Researcher: The target is a GCN5-like N-acetyltransferase. What is the site like, and how are designs judged?

Target sequence: MAGANHGVILVRPAAADDAEAVTNVFLAARQHSLAYLPRLYTDAQTLAFFTGIVAKGGVTIIEVEGKVAAFLALDGDDVDHLYVHPQNHRQGLGATLLEETQKQRDRLELWVFQRNEGAIAFYMKHGFVVIHSSDGQRNEEKEPDHRMAWLRSK

Starting minibinder, 90 residues: MSRNNGANAMLRFVIYTIDDPEELRELFEREYEAGAAENAAEVIVERFEDEEYYDEEIAEVGLEILEEAAEEYDEVEEYYEELEEIIEER

Backbone model:
Amino acid sequence: MAGANHGVILVRPAAADDAEAVTNVFLAARQHSLAYLPRLYTDAQTLAFFTGIVAKGGVTIIEVEGKVAAFLALDGDDVDHLYVHPQNHRQGLGATLLEETQKQRDRLELWVFQRNEGAIAFYMKHGFVVIHSSDGQRNEEKEPDHRMAWLRSK
Amino acid sequence: MSRNNGANAMLRFVIYTIDDPEELRELFEREYEAGAAENAAEVIVERFEDEEYYDEEIAEVGLEILEEAAEEYDEVEEYYEELEEIIEER
Repeated sequence: MAGANHGVILVRPAAADDAEAVTNVFLAARQHSLAYLPRLYTDAQTLAFFTGIVAKGGVTIIEVEGKVAAFLALDGDDVDHLYVHPQNHRQGLGATLLEETQKQRDRLELWVFQRNEGAIAFYMKHGFVVIHSSDGQRNEEKEPDHRMAWLRSK
Repeated sequence: MSRNNGANAMLRFVIYTIDDPEELRELFEREYEAGAAENAAEVIVERFEDEEYYDEEIAEVGLEILEEAAEEYDEVEEYYEELEEIIEER
């Protein structure tokens, strides 16, 4: 019954013409999971930002039945962005992206808002630990956050 | 659900790429209302210290914006003074 909705999944690097789809995943995920954050940018400004991120490289996307459903933006050892479209939650897409990235790196670091308990639990399940916390005064959202890190085990 | 080290990365990107004075004013007002006037002021100065990204019309509007904000936020006054000096040296 529920399994019939798990269509073909494709993991690939983003191309320039994926920028709009990547932006739509970000906006949907932010609205769904991070609604407590202030709205600081227009959709056009957000699209321009992710157009640059995609063009820079290091973005991996997942398509589900031909539609972009998730992405991870990597910059060196930093996971700058990891978002899954709310309609595709509970399909393991975030885990797929993160685990594929972990295969290619010896360490990863990221920031996560402290109020995003689901994301914190997700990263801890994948071996990340909190290495630093801040009260958020230096970020524009003024939201407390954590720096989390993963190191490959020997 | 991770963010770049600078939850300010989008702020820098947007401020560096604005070429419409009214867009800068609208952006600053949103940052100001969110309590981030100092963050935005710092990035405005940062952009116009960089000769590659300097634009006289946008910088003059930035100066007006920071002058007004400095009346309420002492932390912004330093950035206002820095921007004024940058503009005078052009």

Modeller: The site spans helices, strands and loops, mixing aromatic side chains with charged ones. Every structure and binding outcome here is computed, not measured. Each step mutates the incumbent, the best design so far.

Researcher: Binder Ala7, in the N-terminal loop, has no steady target contact. Does A7F lose predicted affinity?

Modeller: No, it is preserved. Phe7 lies against target Arg138 and Asn139, apparently adding little, and is not kept.

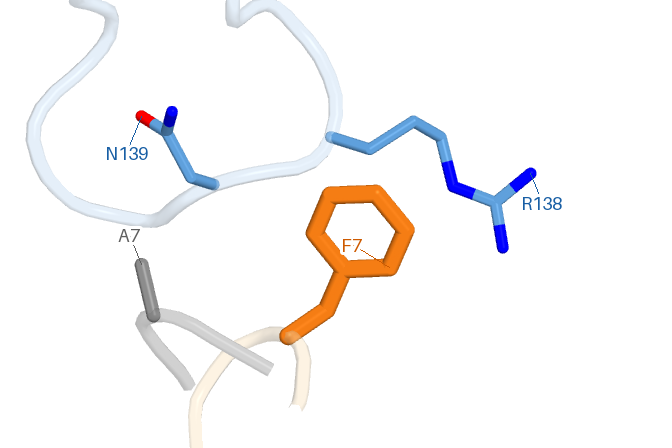
A7F, with the old side chain gray, the new one orange, and target Arg138 and Asn139 blue. Each close-up shows one of several predicted models, with close polar atoms joined by dashes; the text counts only contacts that most of the models share.

Researcher: Binder Phe13, in helix 1, rests on target Ala48 and Phe49. How does F13N affect the computed favourability of binding?

Modeller: It drops sharply, and the binder can no longer be placed with confidence. A small polar side chain probably cannot cover this hydrophobic patch. Phe13 stays.

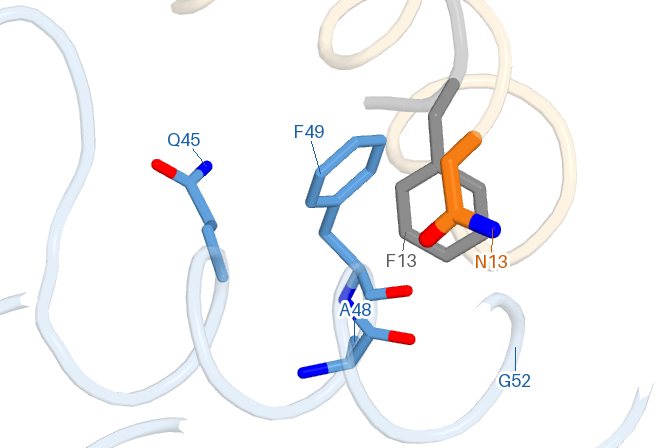
F13N with target Gln45, Ala48 and Phe49.

Researcher: Binder Glu31, in helix 2, touches target Leu40, hydrogen-bonds to Tyr41 and sits near Glu140. Is E31H predicted to bind more tightly or more loosely?

Modeller: More tightly, and it becomes the incumbent. His31 contacts target Leu40 and Tyr41 and hydrogen-bonds to Tyr41 and Glu140. Relief of repulsion from Glu140 is the likely benefit.

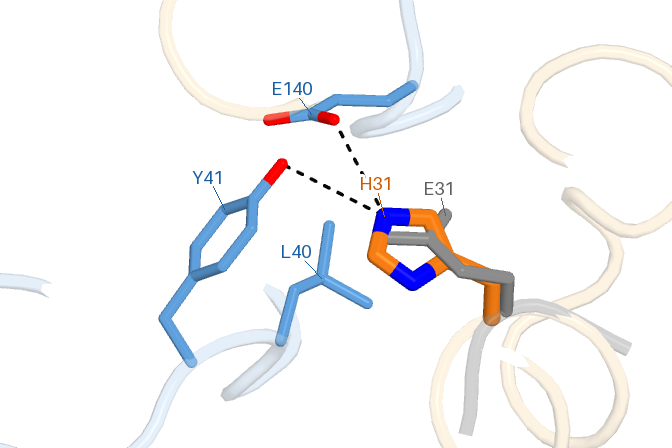
E31H with target Leu40, Tyr41 and Glu140.

Researcher: Binder Leu11, in helix 1, hydrogen-bonds through its backbone to target Tyr41. How does L11E compare with the incumbent?

Modeller: It is predicted to underperform, so Leu11 stays. The backbone bond survives, but Glu11 presses against target Glu140, and the negative charges probably repel.

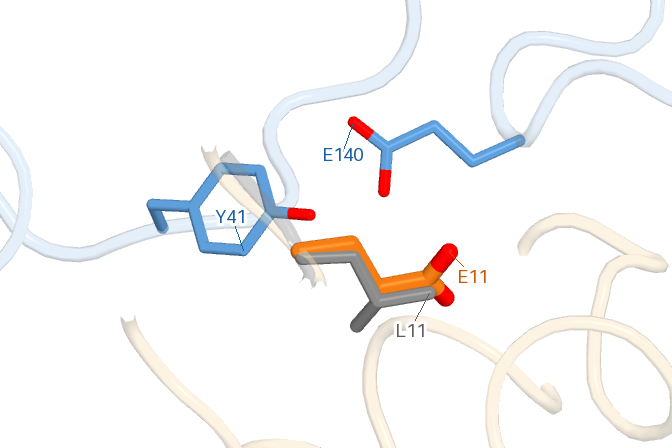
L11E with target Tyr41 and Glu140.

Researcher: The incumbent's loop residue Asn4 touches target Trp111 and Phe113, hydrogen-bonding to Asp145 and the Trp111 backbone. Is N4E expected to bind more tightly?

Modeller: No, about as tightly, so Asn4 stays. Glu4 only grazes target Trp111, suggesting that the old contacts are dispensable.

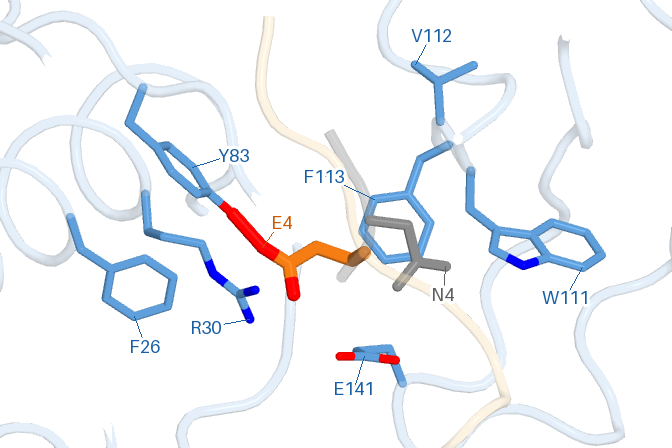
N4E with target residues including Trp111 and Phe113.

Researcher: Binder His31 contacts target Leu40, Tyr41 and Glu140. Which way does H31M push predicted binding?

Modeller: It stays about level, and His31 remains. Met31 touches only target Leu40. Since methionine does as well without hydrogen bonds, the earlier gain probably comes from removing the glutamate's charge.

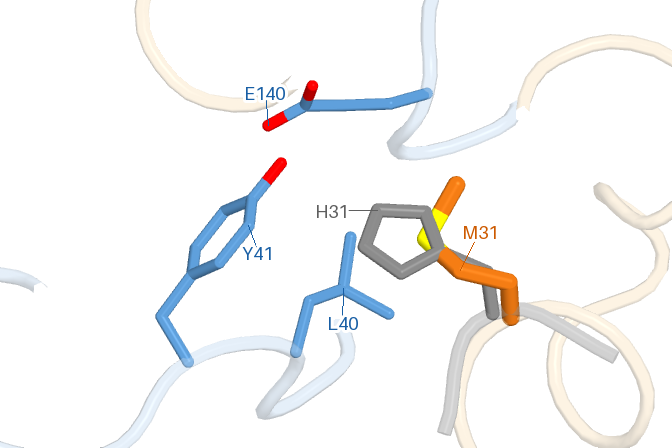
H31M with target Leu40, Tyr41 and Glu140.

Researcher: Binder Gly6, in the loop, makes no lasting target contact. Does G6A cost affinity?

Modeller: No, predicted affinity holds. Ala6 finds no steady partner either, so its methyl group seems tolerated but unused. Gly6 stays.

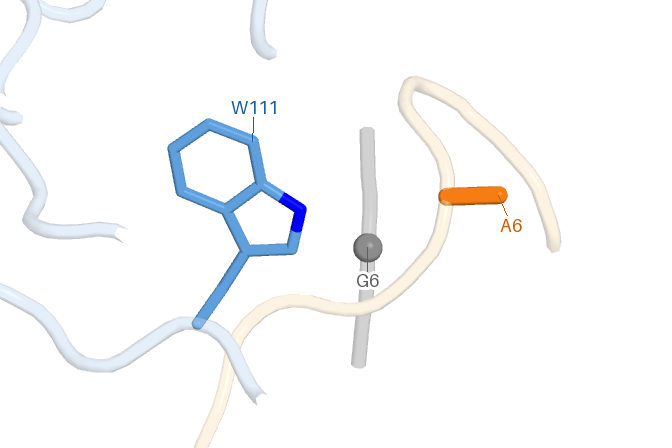
G6A with target Trp111.

Researcher: Binder Leu27, in helix 2, leans on target Tyr41. What does L27V do to the modelled favourability of binding?

Modeller: It is essentially unaffected, and Leu27 stays. The shorter valine leaves target Tyr41 and just brushes Gln45. New contacts elsewhere, including binder Ala36 against target Lys142, may compensate.

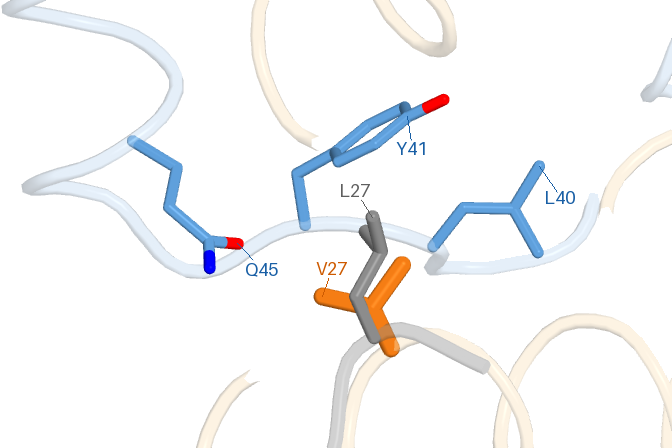
L27V with target Leu40, Tyr41 and Gln45.

Researcher: L27A replaces that same leucine beside target Tyr41. Is predicted binding tighter or looser?

Modeller: Looser, so Leu27 stays. Ala27 has no steady target contact. With valine tolerated, this position seems to need more bulk than a methyl group, though not leucine specifically.

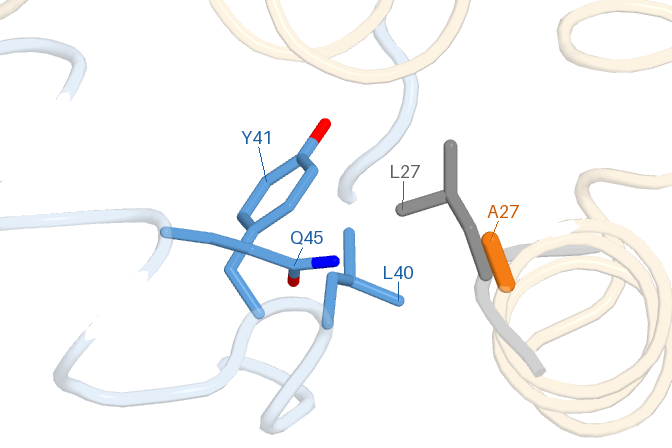
L27A with target Leu40, Tyr41 and Gln45.

Researcher: Binder Val14, in helix 1, sits against target Tyr41 and Gln45. How do you rate V14I against the incumbent?

Modeller: It probably matches it and is not adopted. Ile14 meets the same two residues, so the extra carbon appears to fit without adding much.

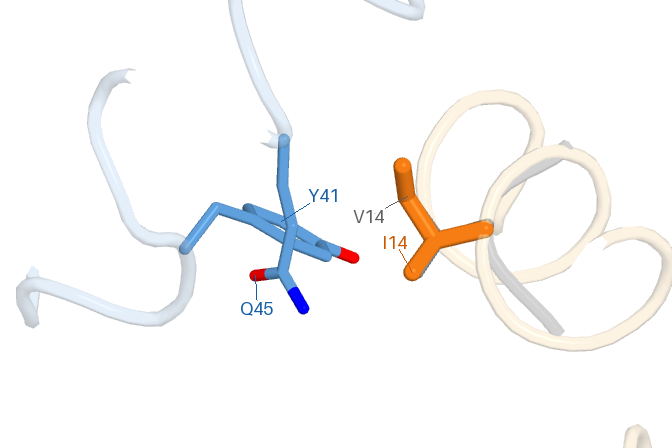
V14I with target Tyr41 and Gln45.

Researcher: Binder Asn8, in the loop, skims target Arg138, Asn139 and Glu140. Does N8V bind more tightly in the predictions?

Modeller: No, about equally, and Asn8 stays. Val8 settles against target Glu140, which gains hydrogen bonds to the backbone of binder Ala9 and Met10 but loses its bond to His31. Gains and losses may cancel.

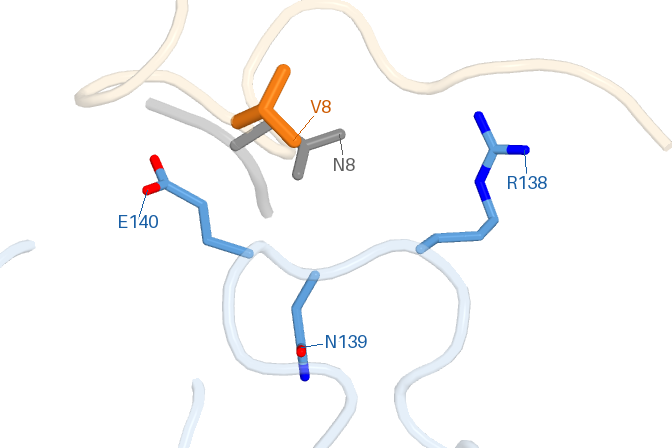
N8V with target Arg138, Asn139 and Glu140.

Researcher: Binder Met1, at the loop's free end, nestles against target Leu82, Ala119 and Phe122. Where does M1G move computed binding?

Modeller: Hardly anywhere, and Met1 stays. Gly1 has only glancing contact with target Leu82 and Tyr83, so the methionine's packing probably matters less than it appears to.

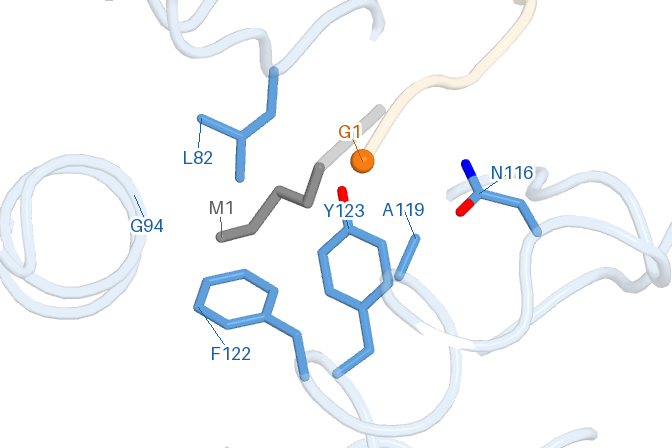
M1G with target residues including Leu82, Ala119 and Phe122.

Researcher: The incumbent's loop residue Arg3 lies along target Val79, Asp80 and His81, hydrogen-bonding to the first two backbones and to Tyr83. Does R3F lose affinity?

Modeller: No, modelled affinity is preserved, and Arg3 stays. Phe3 instead meets target Trp111, Val112, Phe113 and Asp145, suggesting that the loop has several comparable arrangements.

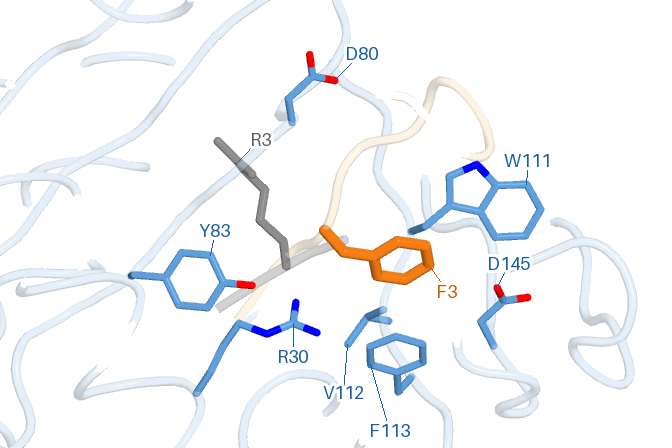
R3F with target residues including Asp80, Trp111, Phe113 and Asp145.

Researcher: Binder Asn39, in helix 3, hydrogen-bonds to target Lys142 and the Arg138 backbone. How does N39V affect the predicted favourability of binding?

Modeller: It goes up, and N39V joins E31H in the incumbent. Val39 fits against target Arg138, Asn139 and Glu140. Even polar residues offer carbon surfaces, and covering them may be worth more than hydrogen bonds that compete with water. Contacts also shift elsewhere, so the cause is uncertain.

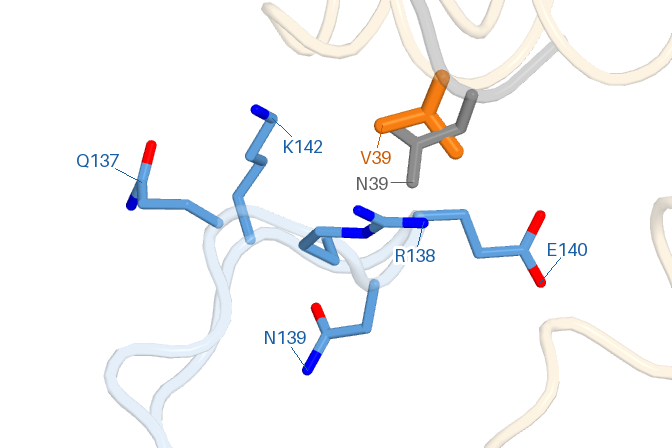
N39V with target Arg138, Asn139, Glu140 and Lys142.

Researcher: Binder Phe13 still covers target Ala48 and Phe49. Is F13M a tighter or looser binder than the incumbent?

Modeller: Looser, by prediction, so Phe13 stays. Met13 reaches the same partners, so the contacts alone do not explain it. A broad, rigid ring may cover the patch better than a flexible chain.

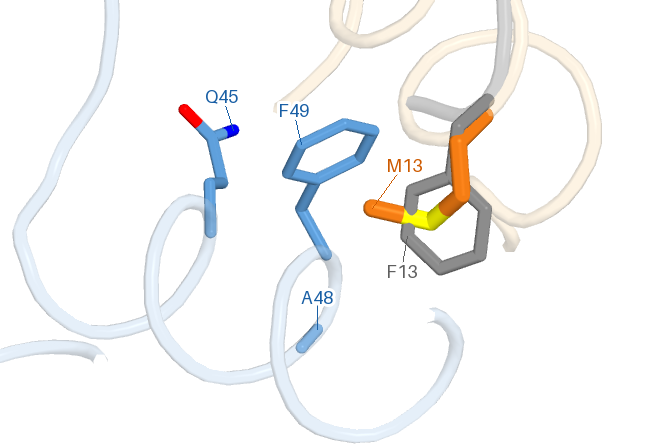
F13M with target Gln45, Ala48 and Phe49.

Researcher: Binder Leu27 still rests on target Tyr41. How does L27Q fare against the incumbent?

Modeller: It is expected to match it and is not adopted. Gln27 keeps that contact and hydrogen-bonds to target Gln45 and the Leu40 backbone, while binder Met1 loses contacts. Size seems to matter more here than hydrophobicity.

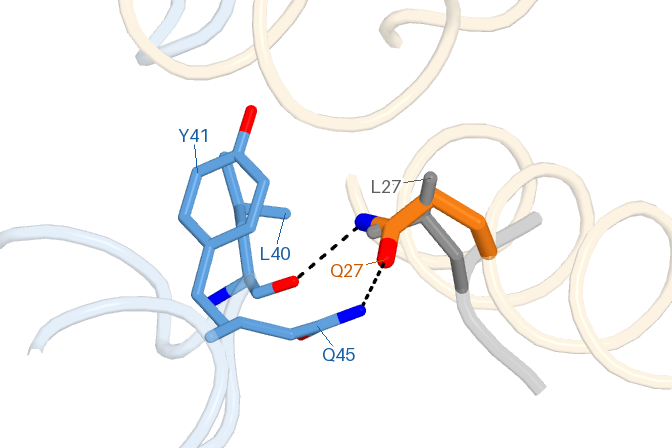
L27Q with target Leu40, Tyr41 and Gln45.

Researcher: Binder Ala7, in the loop, still lacks a steady target partner. Is A7Q predicted to bind more tightly?

Modeller: No, about as tightly, so Ala7 stays. Gln7 only brushes target Trp111, Arg138, Asn139 and Asp145. As with phenylalanine, a larger side chain here seems to offer little.

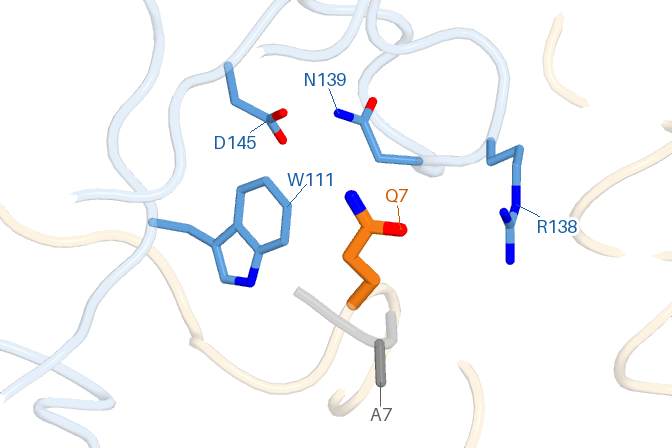
A7Q with target Trp111, Arg138, Asn139 and Asp145.

Researcher: Which design is best overall?

Modeller: E31H+N39V, which is predicted to bind better than the starting design and has a confidently modelled interface.

Final sequence: MSRNNGANAMLRFVIYTIDDPEELRELFERHYEAGAAEVAAEVIVERFEDEEYYDEEIAEVGLEILEEAAEEYDEVEEYYEELEEIIEER

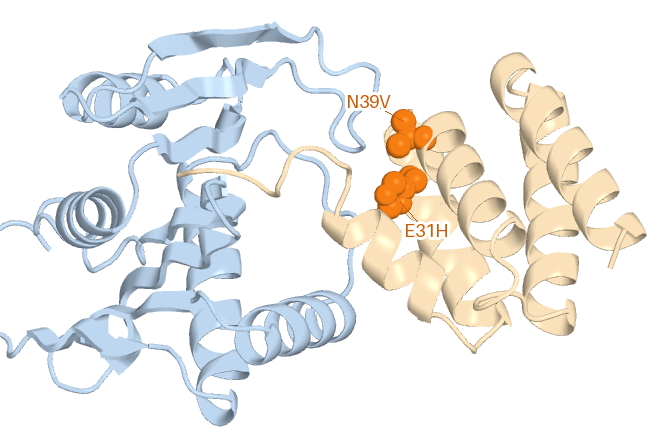
The final complex, with the target pale blue, the binder pale orange and the E31H+N39V side chains as orange spheres.

Researcher: What does this target want from a binder?

Modeller: The predictions favour phenylalanine at binder position 13, over target Ala48 and Phe49. Around target Tyr41, they favour an uncharged residue at binder position 31, histidine or methionine, and something larger than alanine at 27, while valine and isoleucine serve equally at 14. At binder position 39, they prefer compact, nonpolar valine to asparagine against the target loop from Arg138 to Glu140.

They disfavour glutamate at binder positions 11 and 31, near target Glu140, along with alanine at 27 and methionine or especially asparagine at 13. The binder's N-terminal loop touches the target extensively, yet no mutation tried there appreciably changes predicted binding, so the side chains that matter most appear to be on the helices.